Tuning a nanobody against a Flavobacterium DUF4296 protein

An arginine stands on one helix of this target, a DUF4296 domain-containing protein from Flavobacterium, and the starting nanobody meets it with two aspartates and a phenylalanine. The surrounding site is mostly helical, mixing charged and greasy side chains.

The target: MKKGILLIAVLFVSWSCKKELVSKPEGLIDSEKMMAIMYDLSLLDALKYETISLKDSIKIDPSGYVFKKYQIDSLQFAQSNSYYAANYIVYKEMHDAVIKRLEDKKQVVDSLSRGN

The starting nanobody: QVQLQESGGGLVQAGGSLRLSCAASGSVDMSGLAGWYRQAPGKEREFVAGILGDIILGYADSVKGRFTISRDNAKNTVYLQMNSLKPEDTAVYYCAVDAPAFSFGGRSPLGDFDYWGQGTQVTVSS

The predicted pose of the binder on its target:
């Protein structure tokens, strides 16, 4: 009985000590800009759109367009996302802020989705 | 302080054309979600067209094929080209821009867009 309690305590302590924070990437996108990027990506995804540029008559890749707009690349975005996702409380708050903003645009999204 | 200004409205005969412009004074980035809305007397404001940067998001069914939304990055200006105008298009036209500042202590959104213009009257005579 005492040996089993000691083993459980040792396992508990070992798990607590093994948690490491994800390293901050060199090109970390700050949280405000990251949320703006997440918003634009989520808005385009929610609209289920066919993308046509009036100037160029070419189909635009949503992720590629957004990354160009914010002057970032896919690696920088992925590393930043992993960094923020490592703290699930912060990451949830970021997503909740983006979702709330999208909900405020519900009338616009509904209007654009109809007939498309 | 953000100020959106519409221009290009006026009186036109049915079948005619108008081009509306929306420009911001100050530091508003017009590359966010932007749109055109209209409100006829005694009616609710209705969606007309939407754009995100250079991506056209869509049009109201009543204007598809006749109206075109666009943006000029160099002028930081959003446009609405209105062709084949009908008396039913008579309304005050508003531009709107969404330029959110995301922060954990930031402002609470109150409506569809952060900024609205003053409006420009479009009157189409039969």
């Amino acid at each position: 009985m005492k040996k089993g309690i000691l083993l459980i305590a040792v396992l508990f302590v070992s798990w607590s000590c093994k948690k490491e924070l994800v390293s901050k990437p060199e090109g970390l996108i700050d949280s405000e800009k990251m949320m703006a990027i997440m918003y634009d990506l989520s808005l385009l995804d929610a609209l289920k759109y066919e993308t046509i540029s009036l100037k160029d008559s070419i189909k635009i890749d949503p992720s590629g367009y957004v990354f160009k707009k914010y002057q970032i690349d896919s690696l920088q975005f992925a590393q930043s996302n992993s960094y923020y996702a490592a703290n699930y409380i912060v990451y949830k708050e970021m997503h909740d802020a983006v979702i709330k903003r999208l909900e405020d645009k519900k009338q616009v999204v509904d209007s654009l989705s109809r007939g498309n | 302080q953000v100020q959106l200004q519409e221009s290009g409205g006026g009186l036109v005969q049915a079948g005619g054309s108008l081009r509306l412009s929306c420009a911001a004074s100050g530091s508003v980035d017009m590359s966010g979600l932007a749109g055109w809305y209209r409100q006829a007397p005694g009616k609710e404001r209705e969606f007309v067209a939407g754009i995100l940067g250079d991506i056209i998001l869509g049009y109201a069914d009543s204007v598809k094929g006749r109206f075109t939304i666009s943006r000029d990055n160099a002028k930081n200006t959003v446009y609405l080209q209105m062709n084949s105008l009908k008396p039913e298009d008579t309304a005050v036209y508003y531009c709107a821009v969404d330029a959110p500042a995301f922060s954990f202590g930031g402002r609470s959104p109150l409506g569809d867009f952060d900024y609205w213009g003053q409006g420009t009257q479009v009157t189409v005579s039969s």

Every structure here is computed, and every binding verdict is derived from those structures rather than measured. Numbering is sequential along each chain, with no antibody scheme. Each mutant is built on, and compared with, the best design so far: the incumbent.

1. The nanobody changes isoleucine 55 to leucine in CDR2 and glycine 106 to arginine in CDR3. Ile55 rests on the target's Leu44, Ile60 and Tyr65, while Gly106 has no lasting contact. Following these mutations, the binder is predicted to bind more tightly, and both carry forward. Leu55 keeps those partners and adds the target's Tyr49, which binder residues 56 and 57 now also reach. Arg106 finds no consistent partner, so improved CDR2 packing is a plausible but untested explanation.

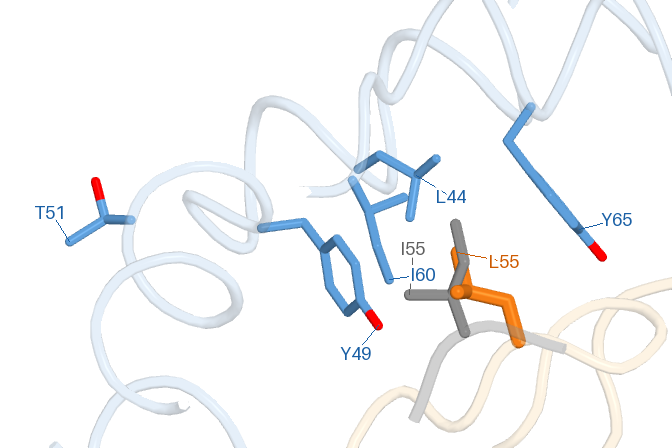
Isoleucine 55 to leucine near the target's Leu44, Tyr49 and Tyr65, with the old side chain gray, the new one orange and target residues blue. Dashes in these pictures mark polar contacts in a single prediction; the discussion ignores those that don't recur across predictions.

2. This mutant takes glycine 58 to aspartate in CDR2, where the glycine only grazes the target's Leu112. Assessed computationally, it falls far below the incumbent. No reliable pose emerges; a charged side chain may fit poorly beside that leucine.

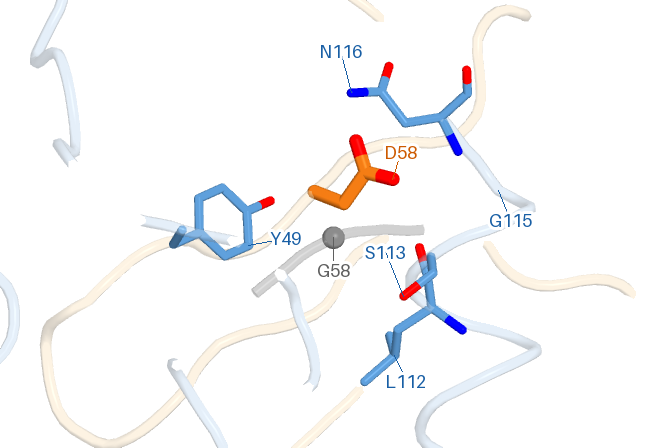
Glycine 58 to aspartate near the target's Tyr49, Leu112 and Gly115.

3. CDR2 changes leucine 52 to asparagine and leucine 55 to phenylalanine. Both leucines lie against the target's Leu44, and Leu52 also touches its Asp40. The pair is predicted to be highly unfavorable for binding. The complex has no trustworthy arrangement. Either lost greasy surface at 52 or extra bulk at 55 could be responsible.

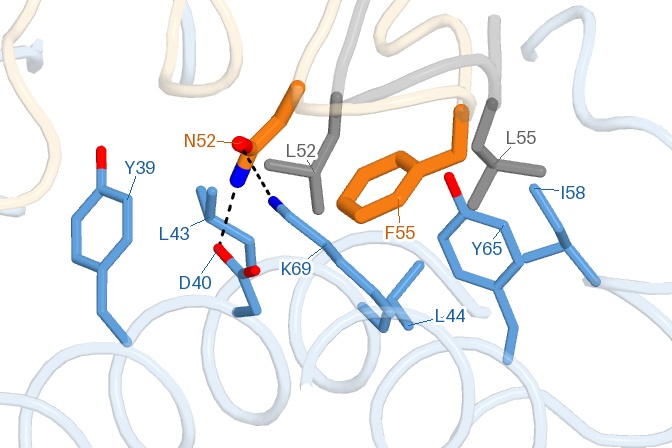
Leucine 52 to asparagine and leucine 55 to phenylalanine near the target's Asp40, Leu44 and Tyr65.

4. The mutation is leucine 57 to phenylalanine, at a CDR2 position touching the target's Leu47, Tyr49 and Leu112. The computed outcome is a loss of binding. The binder's placement becomes uncertain, perhaps because a rigid ring is too large for this spot.

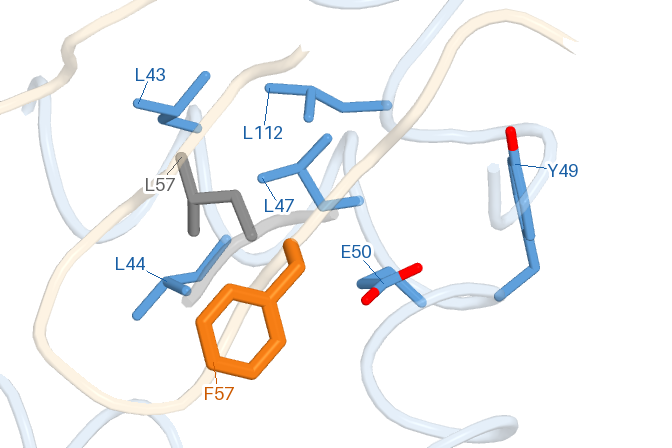
Leucine 57 to phenylalanine near the target's Leu47, Tyr49 and Leu112.

5. CDR3 changes aspartate 112 to glycine. The aspartate hydrogen-bonds to the target's Lys105 through its backbone. The model suggests that affinity is higher than before, and Gly112 joins the incumbent. The backbone bond survives, the binder's Ser108 gains a hydrogen bond to the target's Asp104, and the binder's Arg106 now forms a salt bridge there. Removing a negative charge near that aspartate, or freeing the backbone, may let the loop settle.

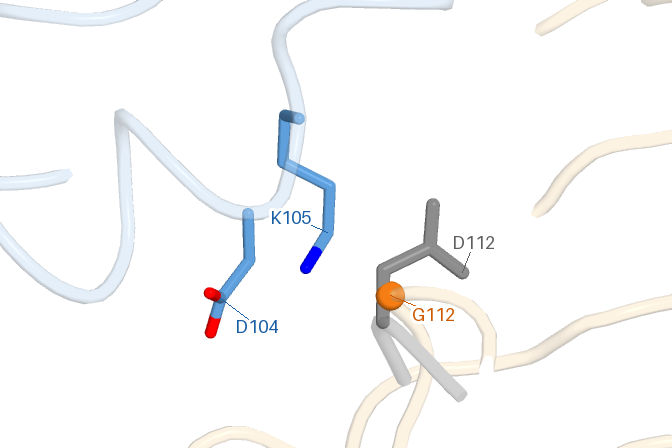
Aspartate 112 to glycine beside the target's Asp104 and Lys105.

6. This mutant combines leucine 52 to valine with arginine 106 to phenylalanine. Leu52 contacts the target's Asp40 and Leu44, while Arg106 lies along its Arg101 and pairs with its Asp104. Swap these in and the predicted binder ends up much weaker. It has no dependable pose. Valine has less reach and phenylalanine cannot form a salt bridge, so either could hurt.

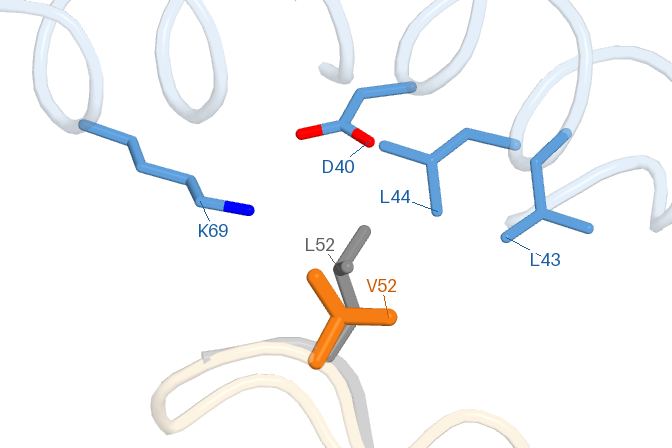
Leucine 52 to valine, laid onto the earlier pose, near the target's Asp40, Leu43 and Leu44.

7. The mutations are leucine 57 to asparagine and, in CDR3, phenylalanine 102 to leucine. Leu57 touches the target's Leu47 and Tyr49; Phe102 nestles among its Met35, Ala36, Tyr39, Ala97, Val98 and Arg101. Following the pair, the binder is expected to bind about as tightly as the incumbent, which stays. The pose shifts, and both new side chains only brush the target. The binder's Leu52 loses its packing, while its Leu33, Phe47 and Ile56 find new partners. The tie may therefore reflect a different fit, and says little about tolerance in the original one.

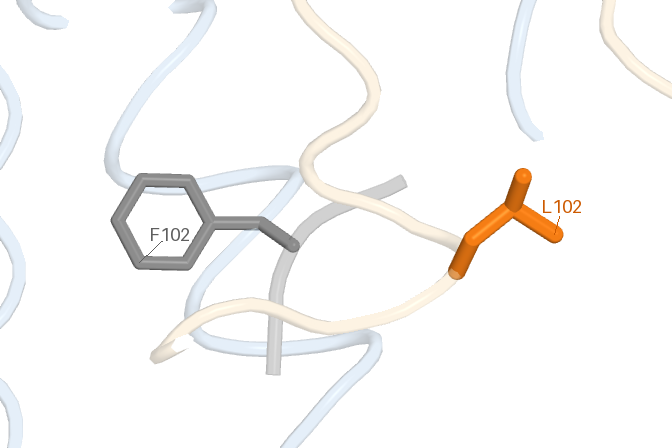
Phenylalanine 102 to leucine, with the old binder laid onto the new pose and no target residue near enough to draw.

8. CDR3 changes phenylalanine 102 to tyrosine and aspartate 114 to arginine. Phe102 fills its pocket beside the target's Arg101, and Asp114 forms a salt bridge with that arginine. Assessed in the model, the mutant badly underperforms the incumbent. No convincing complex forms. The charge reversal could repel the target's Arg101, and the added hydroxyl could disturb the pocket; this pair cannot separate the two.

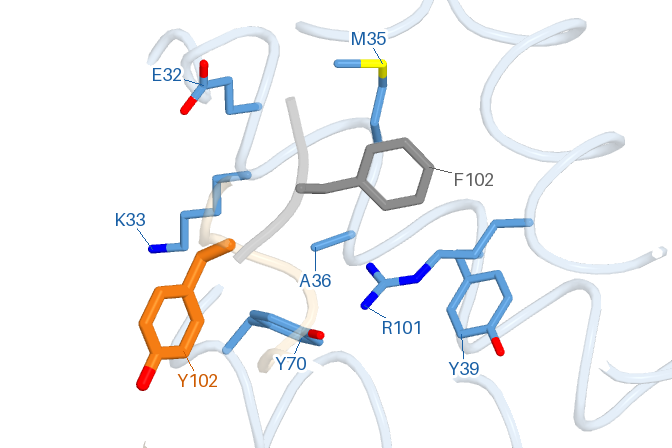
Phenylalanine 102 to tyrosine, laid onto the earlier pose, near the target's Met35, Tyr39 and Arg101.

9. Here CDR3 takes arginine 106 to aspartate. The arginine pairs with the target's Asp104 but sits close to its positive Arg101 and Lys105. The mutation is predicted to be unfavorable for binding. Asp106 holds no regular contact, and the binder's Ser108 loses its bond to the target's Asp104. The arginine's reach and salt bridge apparently outweigh the nearby like charges.

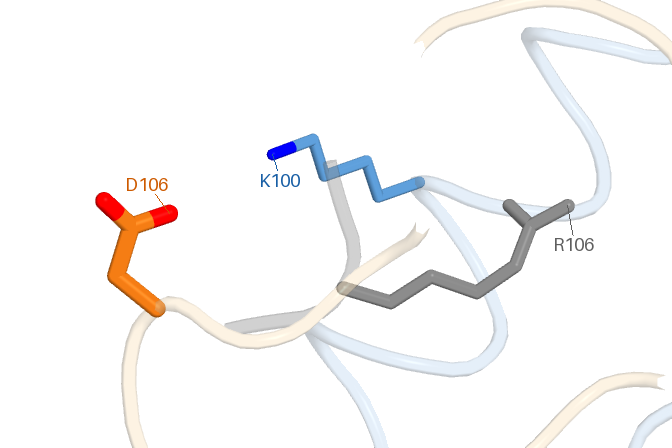
Arginine 106 to aspartate, with the old binder laid onto the new pose, near the target's Lys100.

10. The mutation is glycine 112 to serine, where the binder's backbone bonds to the target's Lys105. The modelled outcome is a loss of binding. Serine keeps that bond and adds another to the backbone of the target's Asp104, but the binder's Ser108 loses its bond to that residue. With both aspartate and serine trailing glycine, this position seems to prefer no side chain.

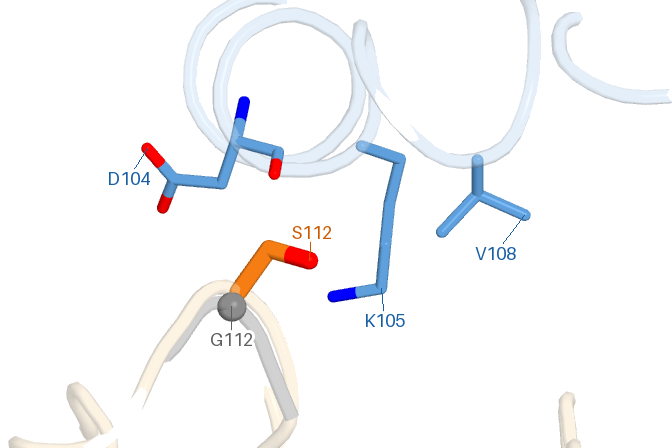
Glycine 112 to serine beside the target's Asp104, Lys105 and Val108.

11. CDR1 changes serine 31 to glutamine, replacing a residue in faint contact with the target's Lys69. The model suggests that affinity is lower than before. Gln31 makes a backbone hydrogen bond to that lysine, but in CDR3, Phe102 slips off the target's Val98 and Ser108 loses the target's Asp104. The local contacts do not explain these distant losses.

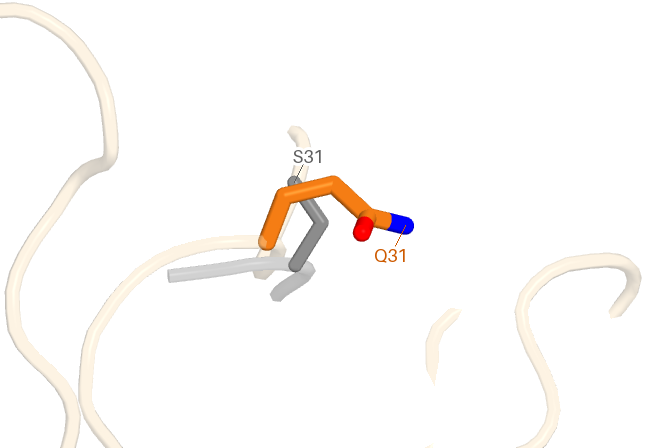
Serine 31 to glutamine, with no target residue close enough to draw.

12. CDR3 changes alanine 99 to aspartate and phenylalanine 113 to tryptophan. Ala99 bonds through its backbone to the target's Arg101, and Phe113 leans on its Lys105 and Val108. Swap these in and the binder is predicted to end up stronger, so both carry forward. Asp99 keeps the backbone bond, Trp113 retains only the lysine, and the binder's Leu33 gains the target's Tyr39. Extra negative charge near the arginine may help, as may a broader ring against the lysine, but neither is tested alone.

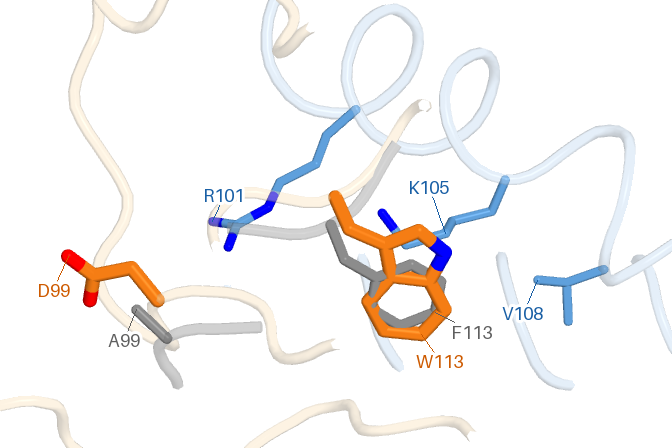
Alanine 99 to aspartate and phenylalanine 113 to tryptophan near the target's Arg101, Lys105 and Val108.

13. This mutant pairs glycine 58 to serine with serine 103 to glycine in CDR3. Gly58 skims the target's Leu112, and Ser103 has no stable partner. Following these mutations, the binder is expected to bind less tightly. Ser58 bonds to the backbone of that leucine, and Gly103 grazes the target's Glu32. However, the binder's Leu33 and Phe47 lose the target's Tyr39 and Val108, respectively, so the new bond may come at the expense of packing.

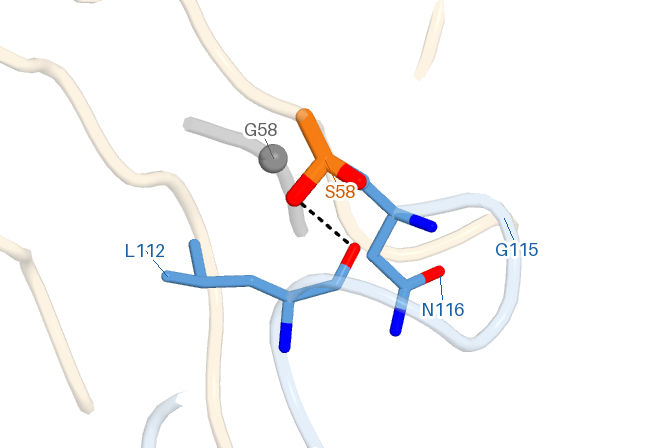
Glycine 58 to serine near the target's Leu112, Gly115 and Asn116.

14. CDR3 changes serine 103 to glycine and glycine 105 to asparagine; neither original residue keeps hold of the target. Assessed by prediction, the mutant underperforms the incumbent. Both new residues lightly touch the target's Glu32, while the binder's Leu33 and Ser108 each lose a contact. Moving a glycine may alter the loop's preferred shape.

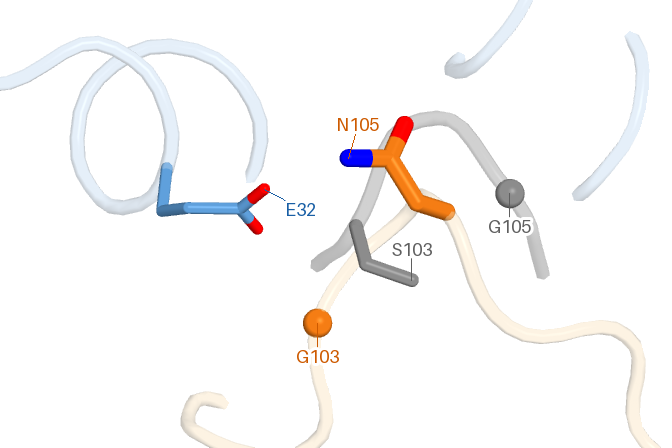
Serine 103 to glycine and glycine 105 to asparagine near the target's Glu32.

15. The mutation is phenylalanine 102 to tyrosine alone, at the ring enclosed by the target's Met35, Ala36, Tyr39, Val98 and Arg101. It is predicted to be strongly unfavorable for binding. Tyr102 makes no sustained contact, and the binder's Ala101 and Phe104 lose the target's Arg101 and Met94, respectively. The largely nonpolar pocket probably offers the hydroxyl neither room nor a partner.

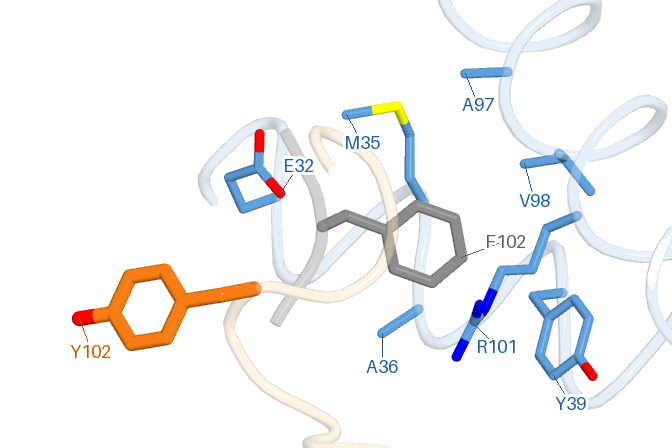
Phenylalanine 102 to tyrosine near the target's Met35, Ala36, Tyr39, Val98 and Arg101.

16. CDR3 changes proline 109 to glutamate, where the proline just reaches the target's Asp104. The computed outcome is a loss of binding. Glu109 finds no lasting partner, and the binder's Ala101 and Phe104 again lose contacts. Proline may brace the loop, or glutamate may be repelled by the aspartate.

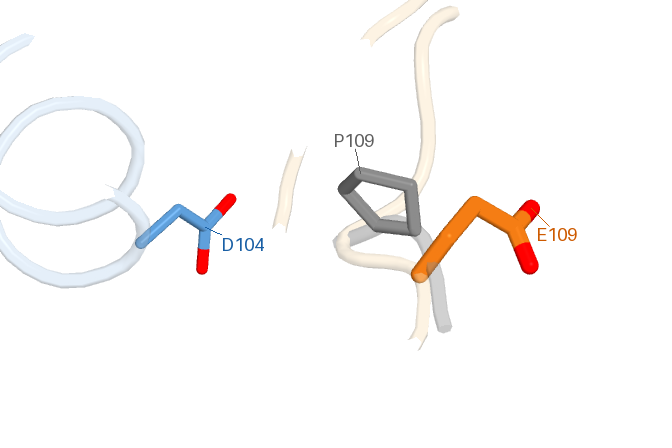
Proline 109 to glutamate near the target's Asp104.

The overall best is mutant 12, carrying Leu55, Asp99, Arg106, Gly112 and Trp113. It has a confidently modelled interface and is predicted to bind far better than the start.

Its sequence: QVQLQESGGGLVQAGGSLRLSCAASGSVDMSGLAGWYRQAPGKEREFVAGILGDLILGYADSVKGRFTISRDNAKNTVYLQMNSLKPEDTAVYYCAVDDPAFSFGRRSPLGGWDYWGQGTQVTVSS

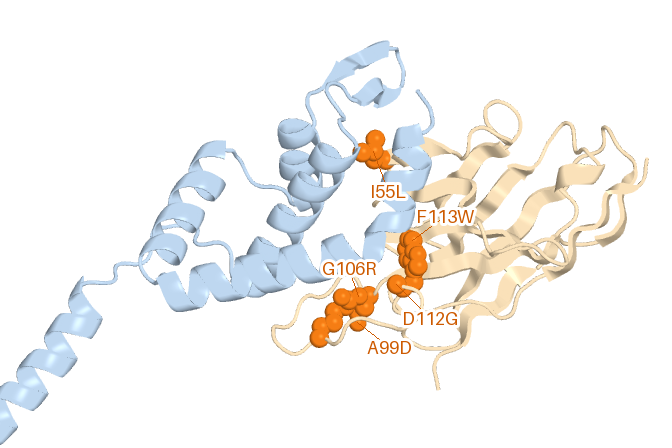
The final complex, with the target pale blue, the binder pale orange and side chains that differ from the start as orange spheres.

The predictions favor a CDR3 that surrounds the target's Arg101 with acids, with the binder's Asp98 and Asp114 making salt bridges. In this pose, the binder's Phe102 fills the neighboring pocket and its Phe104 covers the target's Met35 and Met94. The target's Asp104 suits a long, positive arginine at binder position 106 and a serine at 108, with glycine at 112 and proline at 109 nearby.

Elsewhere, the predictions favor nonpolar packing: binder leucines at 52, 55 and 57 along the target's Leu44 and Leu47, Leu33 against its Tyr39, and framework Phe47 against its Val108 and Leu112. They disfavor tyrosine at binder position 102, phenylalanine at 57, and acids at 58, 106, 109 or 112. An added hydrogen bond is no guarantee of progress, since several mutants gain one while losing contacts elsewhere and are predicted to bind less well.